Antibody Fv designs against Arabidopsis At5g54830

The surface covered by the binder combined loops, short stretches of strand and a few helical residues. It belonged to the cytochrome b561, DM13 and DOMON domain-containing protein At5g54830 of Arabidopsis thaliana, of which the sequence used may be a single domain.

Target: SSLIGHESEFKMLQHQLRGVFTVVDDCSFRVSRFDMLSGSEVHWWGAMSSDFDNMTNDGFVISDQKLNQTFKNSSFIVRLLGNVTWDKLGVVSVWDLPTASDFGHVLLS

Starting Fv: VH: QVQLQQSGPRLVRPSQTLSLTCAISGDSVSSNSAAWSWIRQSPSRGLEWLGYTYYRSKWYNRYAVSVKSRITVNPDTSRNQFTLQLNSVTPEDTALYYCARGYRYWAFDYWGQGTLVTVSS VL: QSALTQPASVSGSPGQSITISCTGTSSDVGSYNYVSWYQQHPDKAPKVLLYYVSNQPSGVSSRFSGSKSGNTASLTISGLQAEDQADYHCSSYTSSQTLVFGGGTKLTVL

The two are predicted to dock like this:
């Protein structure tokens, strides 16, 4: 994908979310210096745009890796689910399911 | 418009199970933007959140620590409702019980009418 | 004994502004913006006035406003009216992934 090497900082919206997002390859990204206060049921979330209705109604889980803890200055690789490709994503969000809440996101386009 | 209609017994004996039902109209218990809660109110403790259930590809639950060992909240998609079961009740469980819809940012925007449950012999 | 501390009662005259406080800890109000306020008239279910600290649902008067500083959230009612006489409750999300409520505040309009 032409997105490989893309790097940006998460837009912080809540839960003190911070970090750097880097596309590593066609099926994974890295987060670096990642901070987040725990939420209710938090997932790596994808959508075509950051519009609330789009994220809520048309968004989807992009990785099985769980975010059900507090993170401080953490770095790790996140692997995309097998049916997820970068061309289907305009936004990657840290998303809390029960509240339909965006903790923060990066824009890919 | 969303409406929540509660039903269930108003008197329960100590050590028995309190069971309440909340029927939903105007929304789905499996809505991808809502979580469905039970909340109770008593003069001594005020409002107390007990737990919720919600659906996002599968069913999830979370319960307040104070009741976690005794509580179950179950959805019923065929009847579009959800239930509270609270086991091994004591007189301390006497309260006005509400069901409520949790929406964006944990706003409880719709509430049932309330069911006063007395636990006594 | 509630997890969030509210004054037991407040009072004001018609036309005045009043503020109700809701004090928690760094594990709830201090860390999360999932703070809501509810109005409850006698024998009625609570009704949401504000969520996410300061957001107003459709149909709620702009006389109700909210703010947060440190571990304390505040509800302000401006232009007090007789029908504002009610109980007011705050709530917050917690780091234990639960929800807690304040003890409630009885507002009397004199």
């Amino acid at each position: 994908s032409s997105l490989i090497g893309h790097e940006s900082e998460f837009k912080m919206l809540q839960h003190q979310l911070r970090g750097v997002f880097t596309v590593v390859d066609d099926c994974s990204f890295r987060v670096s210096r990642f901070d987040m206060l725990s939420g209710s049921e938090v997932h790596w979330w994808g959508a075509m745009s950051s519009d609330f209705d789009n994220m809520t109604n048309d968004g989807f889980v992009i990785s099985d890796q769980k975010l059900n803890q507090t993170f401080k200055n953490s770095s790790f690789i996140v692997r995309l689910l097998g049916n997820v490709t970068w061309d289907k994503l305009g936004v990657v969000s840290v998303w809390d399911l029960p509240t339909a809440s965006d903790f923060g996101h990066v824009l890919l386009s | 418009q969303v409406q929540l209609q509660q039903s269930g017994p108003r008197l329960v004996r100590p050590s028995q199970t309190l069971s309440l039902t909340c029927a939903i109209s105007g929304d789905s218990v499996s809505s991808n933007s809502a979580a469905w809660s039970w909340i109770r109110q008593s003069p001594s403790r005020g409002l107390e959140w007990l737990g919720y259930t919600y659906y996002r590809s599968k069913w999830y639950n979370r319960y307040a620590v104070s009741v976690k060992s005794r509580i179950t909240v179950n959805p019923d998609t065929s009847r579009n409702q959800f239930t509270l079961q609270l086991n091994s009740v004591t007189p301390e469980d006497t309260a006005l019980y509400y069901c409520a819809r949790g929406y964006r940012y944990w706003a409880f925007d719709y509430w049932g009418q309330g069911t006063l449950v007395t636990v006594s012999s | 004994q509630s997890a969030l501390t509210q004054p037991a009662s407040v009072s004001g005259s018609p036309g005045q502004s009043i503020t109700i406080s809701c004090t928690g800890t760094s594990s709830d109000v201090g860390s999360y913006n999932y703070v809501s306020w509810y109005q409850q008239h006698p024998d009625k279910a609570p009704k949401v006035l504000l969520y996410y600290v300061s957001n107003q649902p459709s149909g709620v008067s702009s006389r109700f406003s909210g703010s947060k500083s440190g571990n304390t959230a505040s509800l302000t009612i401006s232009g007090l009216q007789a029908e504002d006489q009610a109980d007011y409750h705050c709530s917050s999300y917690t780091s234990s992934q639960t929800l807690v409520f304040g003890g409630g505040t009885k507002l009397t309009v004199l």

Heavy- and light-chain residues carry the prefixes H: and L:, and target residues carry none. Numbering is sequential along each chain and follows no antibody scheme. All structures and binding effects here were computed, and confirming them would take experiments.

Design 1. H:Y103->T + L:Q97->K seemed not to matter for predicted binding. The mutations removed an aromatic ring from CDR-H3 and added a positive charge to CDR-L3. Neither the starting Fv nor this variant could be placed reliably on the target, so there were no contacts to compare. The starting Fv remained the current lead.

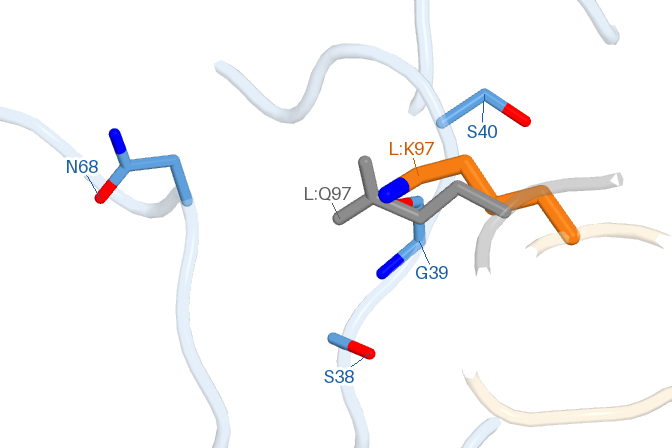
L:Q97->K near target S38, G39, S40 and N68, with the old side chain in gray, the new one in orange and target residues in blue. The close-ups each come from a single predicted structure, whose polar contacts are dashed; a bond that most other predictions lack is treated as absent in the text.

Design 2. The binder with H:S31->R + L:Q97->S was predicted to be comparable to the current lead. A long, charged side chain in CDR-H1 and a small hydroxyl in CDR-L3 left the binding mode just as uncertain, and the pair was dropped.

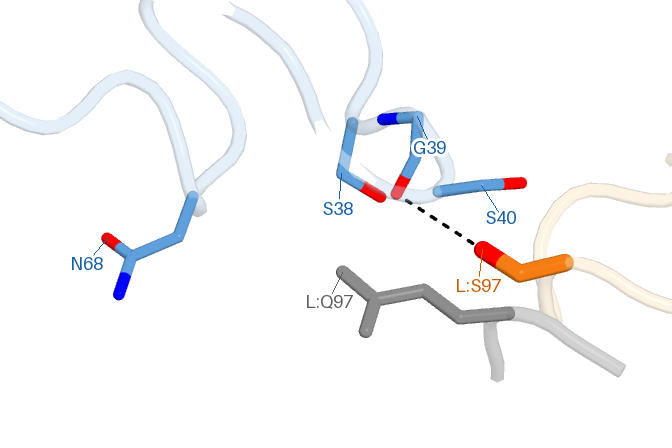
L:Q97->S with target S38, G39, S40 and N68.

Design 3. With L:Q97->K alone, the binder was expected to bind just as poorly as the current lead. Separated from its heavy-chain partner in design 1, the lysine still gave no trustworthy complex and was not kept.

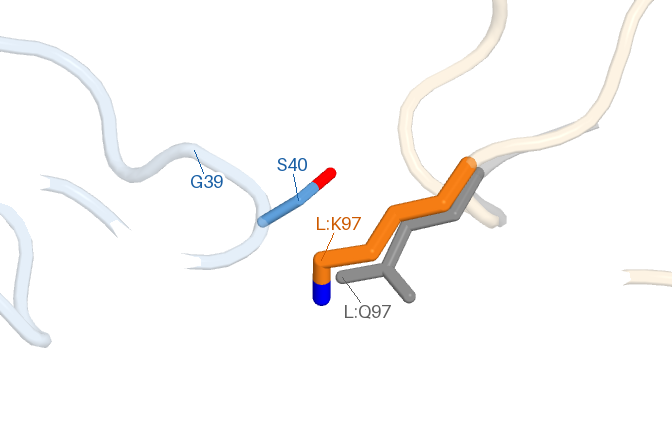
L:Q97->K near target G39 and S40, with the old binder overlaid on the new pose.

Design 4. H:A35->V + L:S31->N seemed to help predicted binding greatly. The Fv now took up a defined position, in which H:V35 of CDR-H1 rested against target P98 and L:N31 of CDR-L1 lay against target L37. Valine offers a proline ring more nonpolar surface than alanine does, and asparagine reaches farther than serine. Either could have helped seat the binder, but their shares were not separated. This design became the current lead.

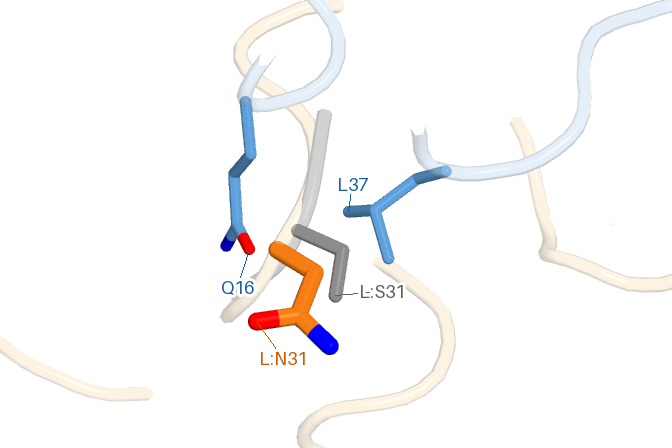
L:S31->N with target Q16 and L37.

Design 5. The binder with L:N31->L + L:Y34->T + L:Y52->M was modelled as a far weaker hit than the current lead. Beforehand, L:N31 had touched L37, while L:Y34 in the same loop had leaned on Q14 and H15 and hydrogen-bonded to them. L:Y52 in CDR-L2 had only grazed L13 and Q14. Afterwards, no dependable placement remained. Threonine keeps a hydroxyl but lacks tyrosine's ring and reach, which made L:Y34->T a plausible, unproven cause. The mutations were discarded.

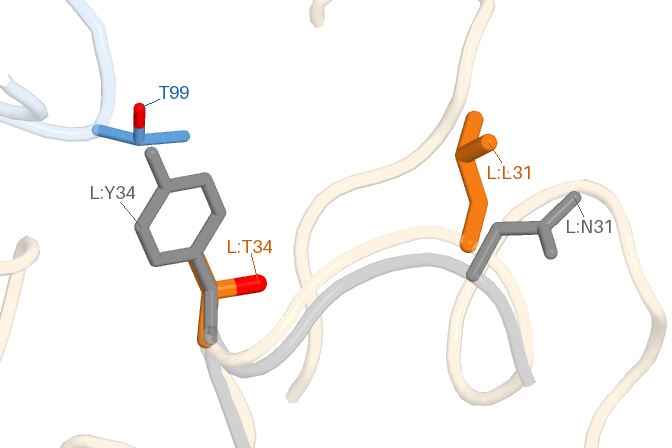
L:Y34->T and L:N31->L with target T99, the old binder superimposed on the new pose.

Design 6. With H:Y105->S + H:W106->S + L:Q97->L, the binder was expected to bind much less tightly. In the current lead, CDR-H3 had set H:Y105 against Q14 and H:W106 against P98 and T99. L:Q97 had hydrogen-bonded to S38 and touched S40. The serines stripped away broad aromatic surfaces, the leucine side chain could not hydrogen-bond, and the complex became ill-defined. Uncovering P98 and T99 may have been especially costly, although no design tested the tryptophan alone. The current lead stood.

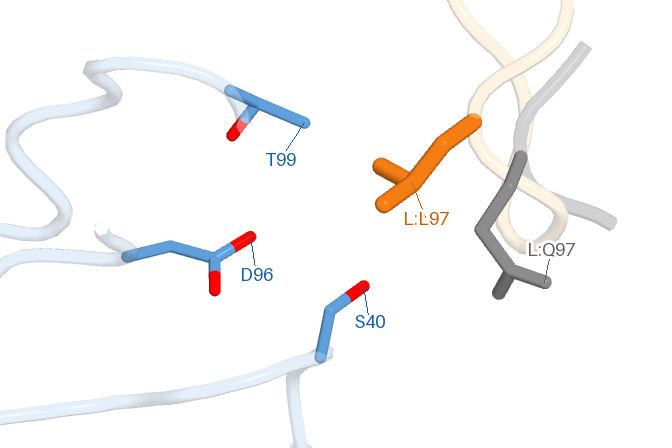
L:Q97->L with target S40, D96 and T99, the old binder overlaid on the new pose.

Design 7. H:S31->R + H:S37->N + H:R62->D + H:Y103->T seemed to give a large gain in computed binding. The CDR-H1 positions H:31 and H:37 made no lasting contact before or after. Framework residue H:R62 had hydrogen-bonded to the S40 backbone and H:Y103 had brushed F52, but neither replacement held on to the target. Elsewhere, H:R104 came to lie against T99, while H:Y105 left Q14 and L:N31 left L37. These contacts did not explain so large a gain, and an indirect effect on loop shape or charge balance was possible. No single mutation could be credited, and all four went forward in the current lead.

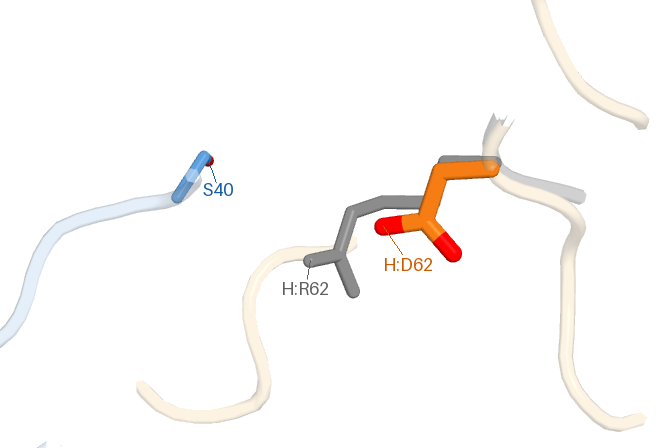
H:R62->D with target S40.

Design 8. The binder with H:R56->V + L:Y32->S was a far weaker predicted hit than the current lead. H:R56 in CDR-H2 had lain along L97 and hydrogen-bonded to the backbone of L97 and P98, a natural role for a long side chain rich in donors. L:Y32 in CDR-L1 had covered H15 and L37 and bonded to the backbone and side chain of S38. The variant could no longer be positioned with confidence, probably because the short replacements could not span those distances. Which loss mattered more was unresolved, and neither mutation was kept.

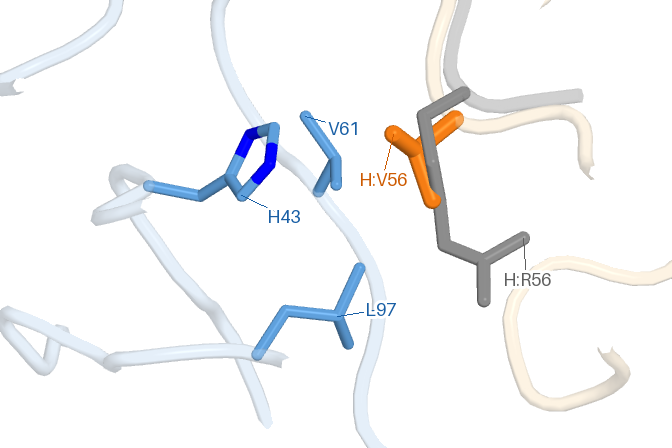
H:R56->V with target H43, V61 and L97, the old binder superimposed on the new pose.

Design 9. With H:S57->N, the binder was expected to bind about as tightly as the current lead. Although next to H:R56 in CDR-H2, neither serine nor asparagine engaged the target steadily, which probably explained the tolerance. A hydrogen bond appeared between the L:S95 backbone and S38 without evident benefit. The serine was retained.

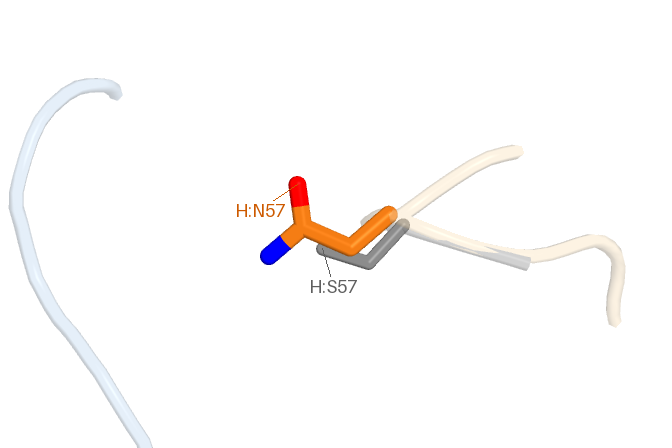
H:S57->N, with no target residue near enough to be drawn.

Design 10. H:S33->T seemed to help predicted binding. Serine at this CDR-H1 position had made no persistent contact, whereas threonine sat against F52 in the helical part of the site. Its extra methyl group plausibly supplied nonpolar surface for the phenyl ring. In addition, H:R56 settled against P98, H:R104 hydrogen-bonded to the T99 backbone, and L:N31 returned to L37. As the only mutation, the threonine could take the credit, and this design became the current lead.

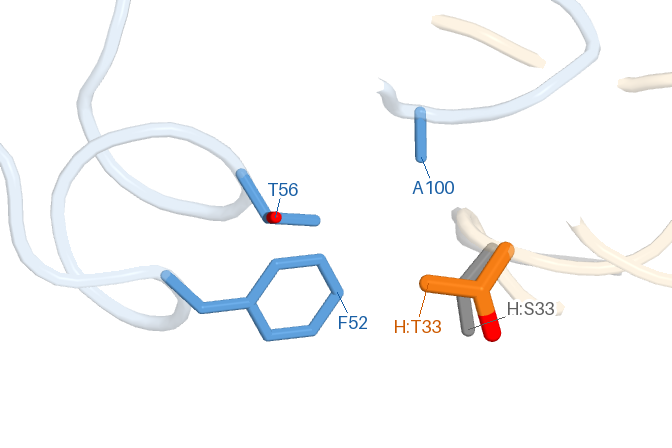
H:S33->T with target F52, T56 and A100.

Design 11. The binder with H:T33->S + H:Y105->H + L:Q97->N was computed to be a weaker hit than the current lead. H:S33 gave up F52 and only skimmed P98 and A100, and H:105 had no stable contact as either residue. L:N97 stayed against S40 and hydrogen-bonded to it in place of S38. H:Y52 also gained a bond to S40, but H:N32 lost its bond to N57, H:Y54 left L97 and L:N31 left L37. Given design 10, the return to serine was the likeliest cause, though the other mutations may have contributed. None was kept.

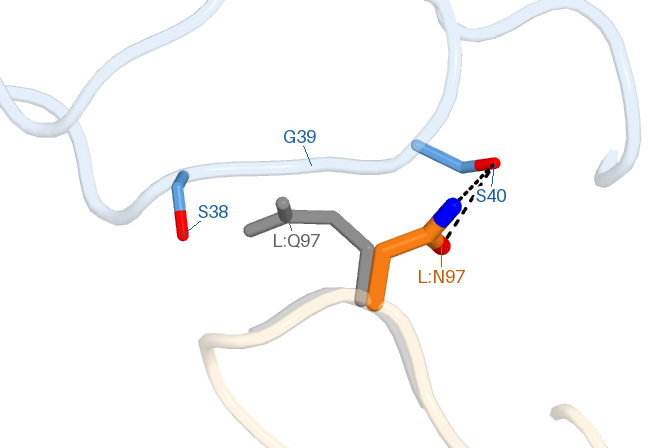
L:Q97->N with target S38, G39 and S40.

Design 12. With H:Y105->H + L:N31->D, the binder was expected to bind roughly as tightly as the current lead. H:105 again stayed out of steady contact. Aspartate met L37 as asparagine had, suggesting that this spot tolerated a charge on a side chain of similar shape. L:Y93 gained a hydrogen bond to the G39 backbone, while L:Q97 lost its bond to S38. The current lead was unchanged.

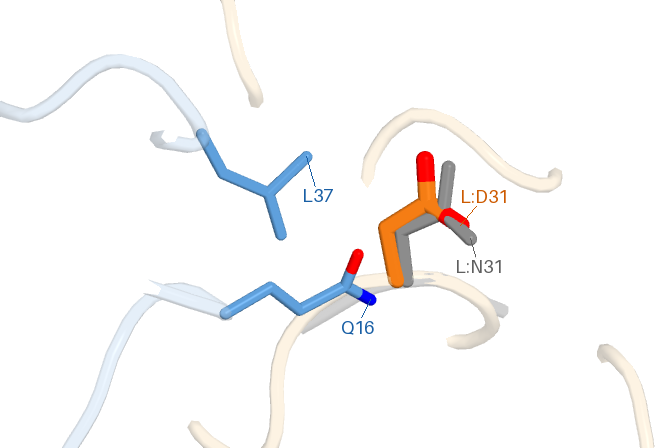
L:N31->D with target Q16 and L37.

Design 13. H:T33->L seemed to hurt predicted binding. Leucine still reached F52, but neighbouring H:N32 switched its hydrogen bond from N57 to the T56 backbone. L:Y93 gained contact with G39 and a bond to its backbone, while L:N31 left L37 and L:Q97 lost its bond to S38. Touching F52 was evidently not enough: the bulkier leucine may have displaced the loop, or threonine's branching and hydroxyl may have helped shape it. The threonine stayed.

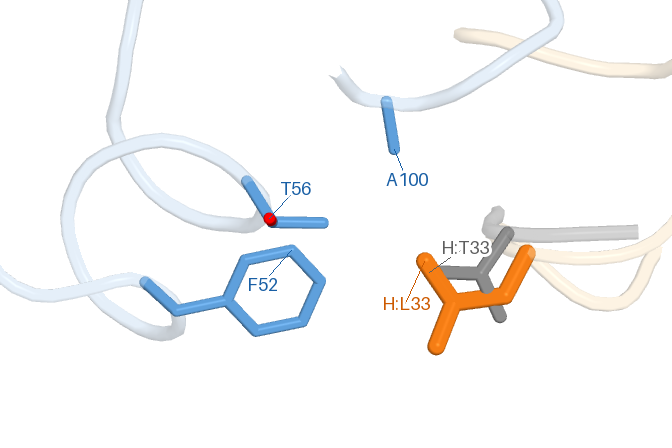
H:T33->L with target F52, T56 and A100.

Design 14. The binder with H:S57->N + H:Y105->H was predicted to be a comparable hit to the current lead. Neither position held a steady contact before or after. The L:N31 contact with L37 disappeared, as did the hydrogen bonds from L:Q97 and the L:S95 backbone to S38, which suggested that these interactions contributed little. The mutations were not adopted.

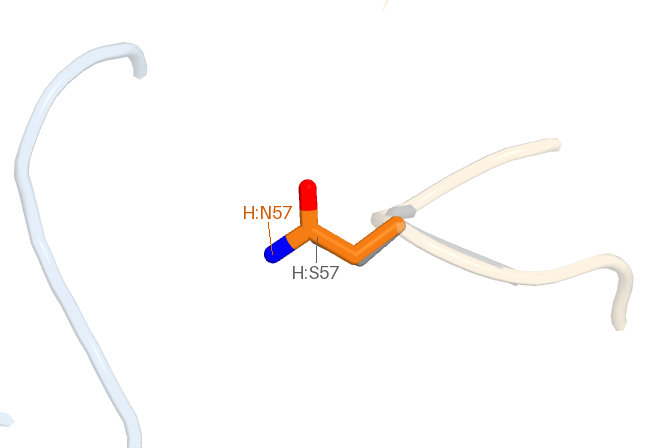
H:S57->N, with no target residue within drawing range.

The best design overall was design 10, predicted to bind far better than the starting Fv and modelled with a well-defined interface. It carried H:S31->R + H:S33->T + H:A35->V + H:S37->N + H:R62->D + H:Y103->T + L:S31->N.

Final Fv: VH: QVQLQQSGPRLVRPSQTLSLTCAISGDSVSRNTAVWNWIRQSPSRGLEWLGYTYYRSKWYNDYAVSVKSRITVNPDTSRNQFTLQLNSVTPEDTALYYCARGTRYWAFDYWGQGTLVTVSS VL: QSALTQPASVSGSPGQSITISCTGTSSDVGNYNYVSWYQQHPDKAPKVLLYYVSNQPSGVSSRFSGSKSGNTASLTISGLQAEDQADYHCSSYTSSQTLVFGGGTKLTVL

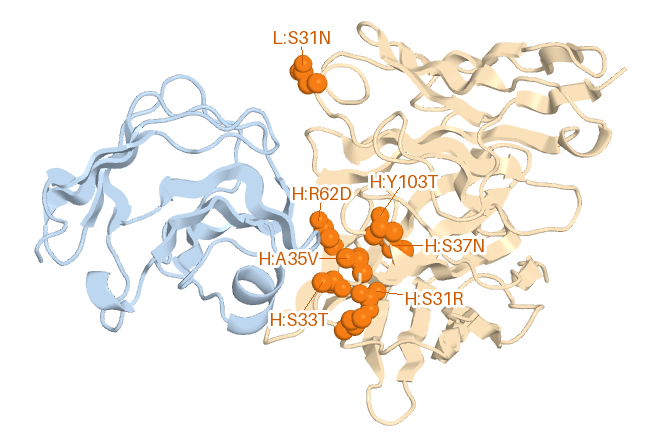
The whole final complex, with the target in pale blue, the binder in pale orange and the side chains that differ from the start as orange spheres.

The predictions favored a heavy chain that surrounded the target's L97–T99 loop with nonpolar and aromatic surface: H:V35 on P98, H:Y54 on L97 and P98, H:Y60 on E41 and L97, and H:W106 on S40, P98 and T99. Long hydrogen-bond donors complemented the backbone there, with H:R56 bonding to L97 and P98 and H:R104 to T99 and A100. At F52, the clearest single-position preference was for threonine at H:33 over both serine and leucine, beside the bond from H:N32 to N57.

On the light chain, the favored design used tyrosines for their reach and hydrogen bonding: L:Y32 at H15, L37 and S38, L:Y34 at Q14 and H15, and L:Y93 at S40. The contact of L:N31 with L37 and the bonds from L:S95 and L:Q97 to S38 looked more dispensable. Conservative mutations were tolerated at H:57, H:105 and L:31.

The predictions also favored keeping the mutations of design 7 as a group, despite their lack of direct contacts. They argued against putting small side chains in place of H:R56, H:W106, L:Y32 or L:Y34, although each of these was tested only alongside other mutations.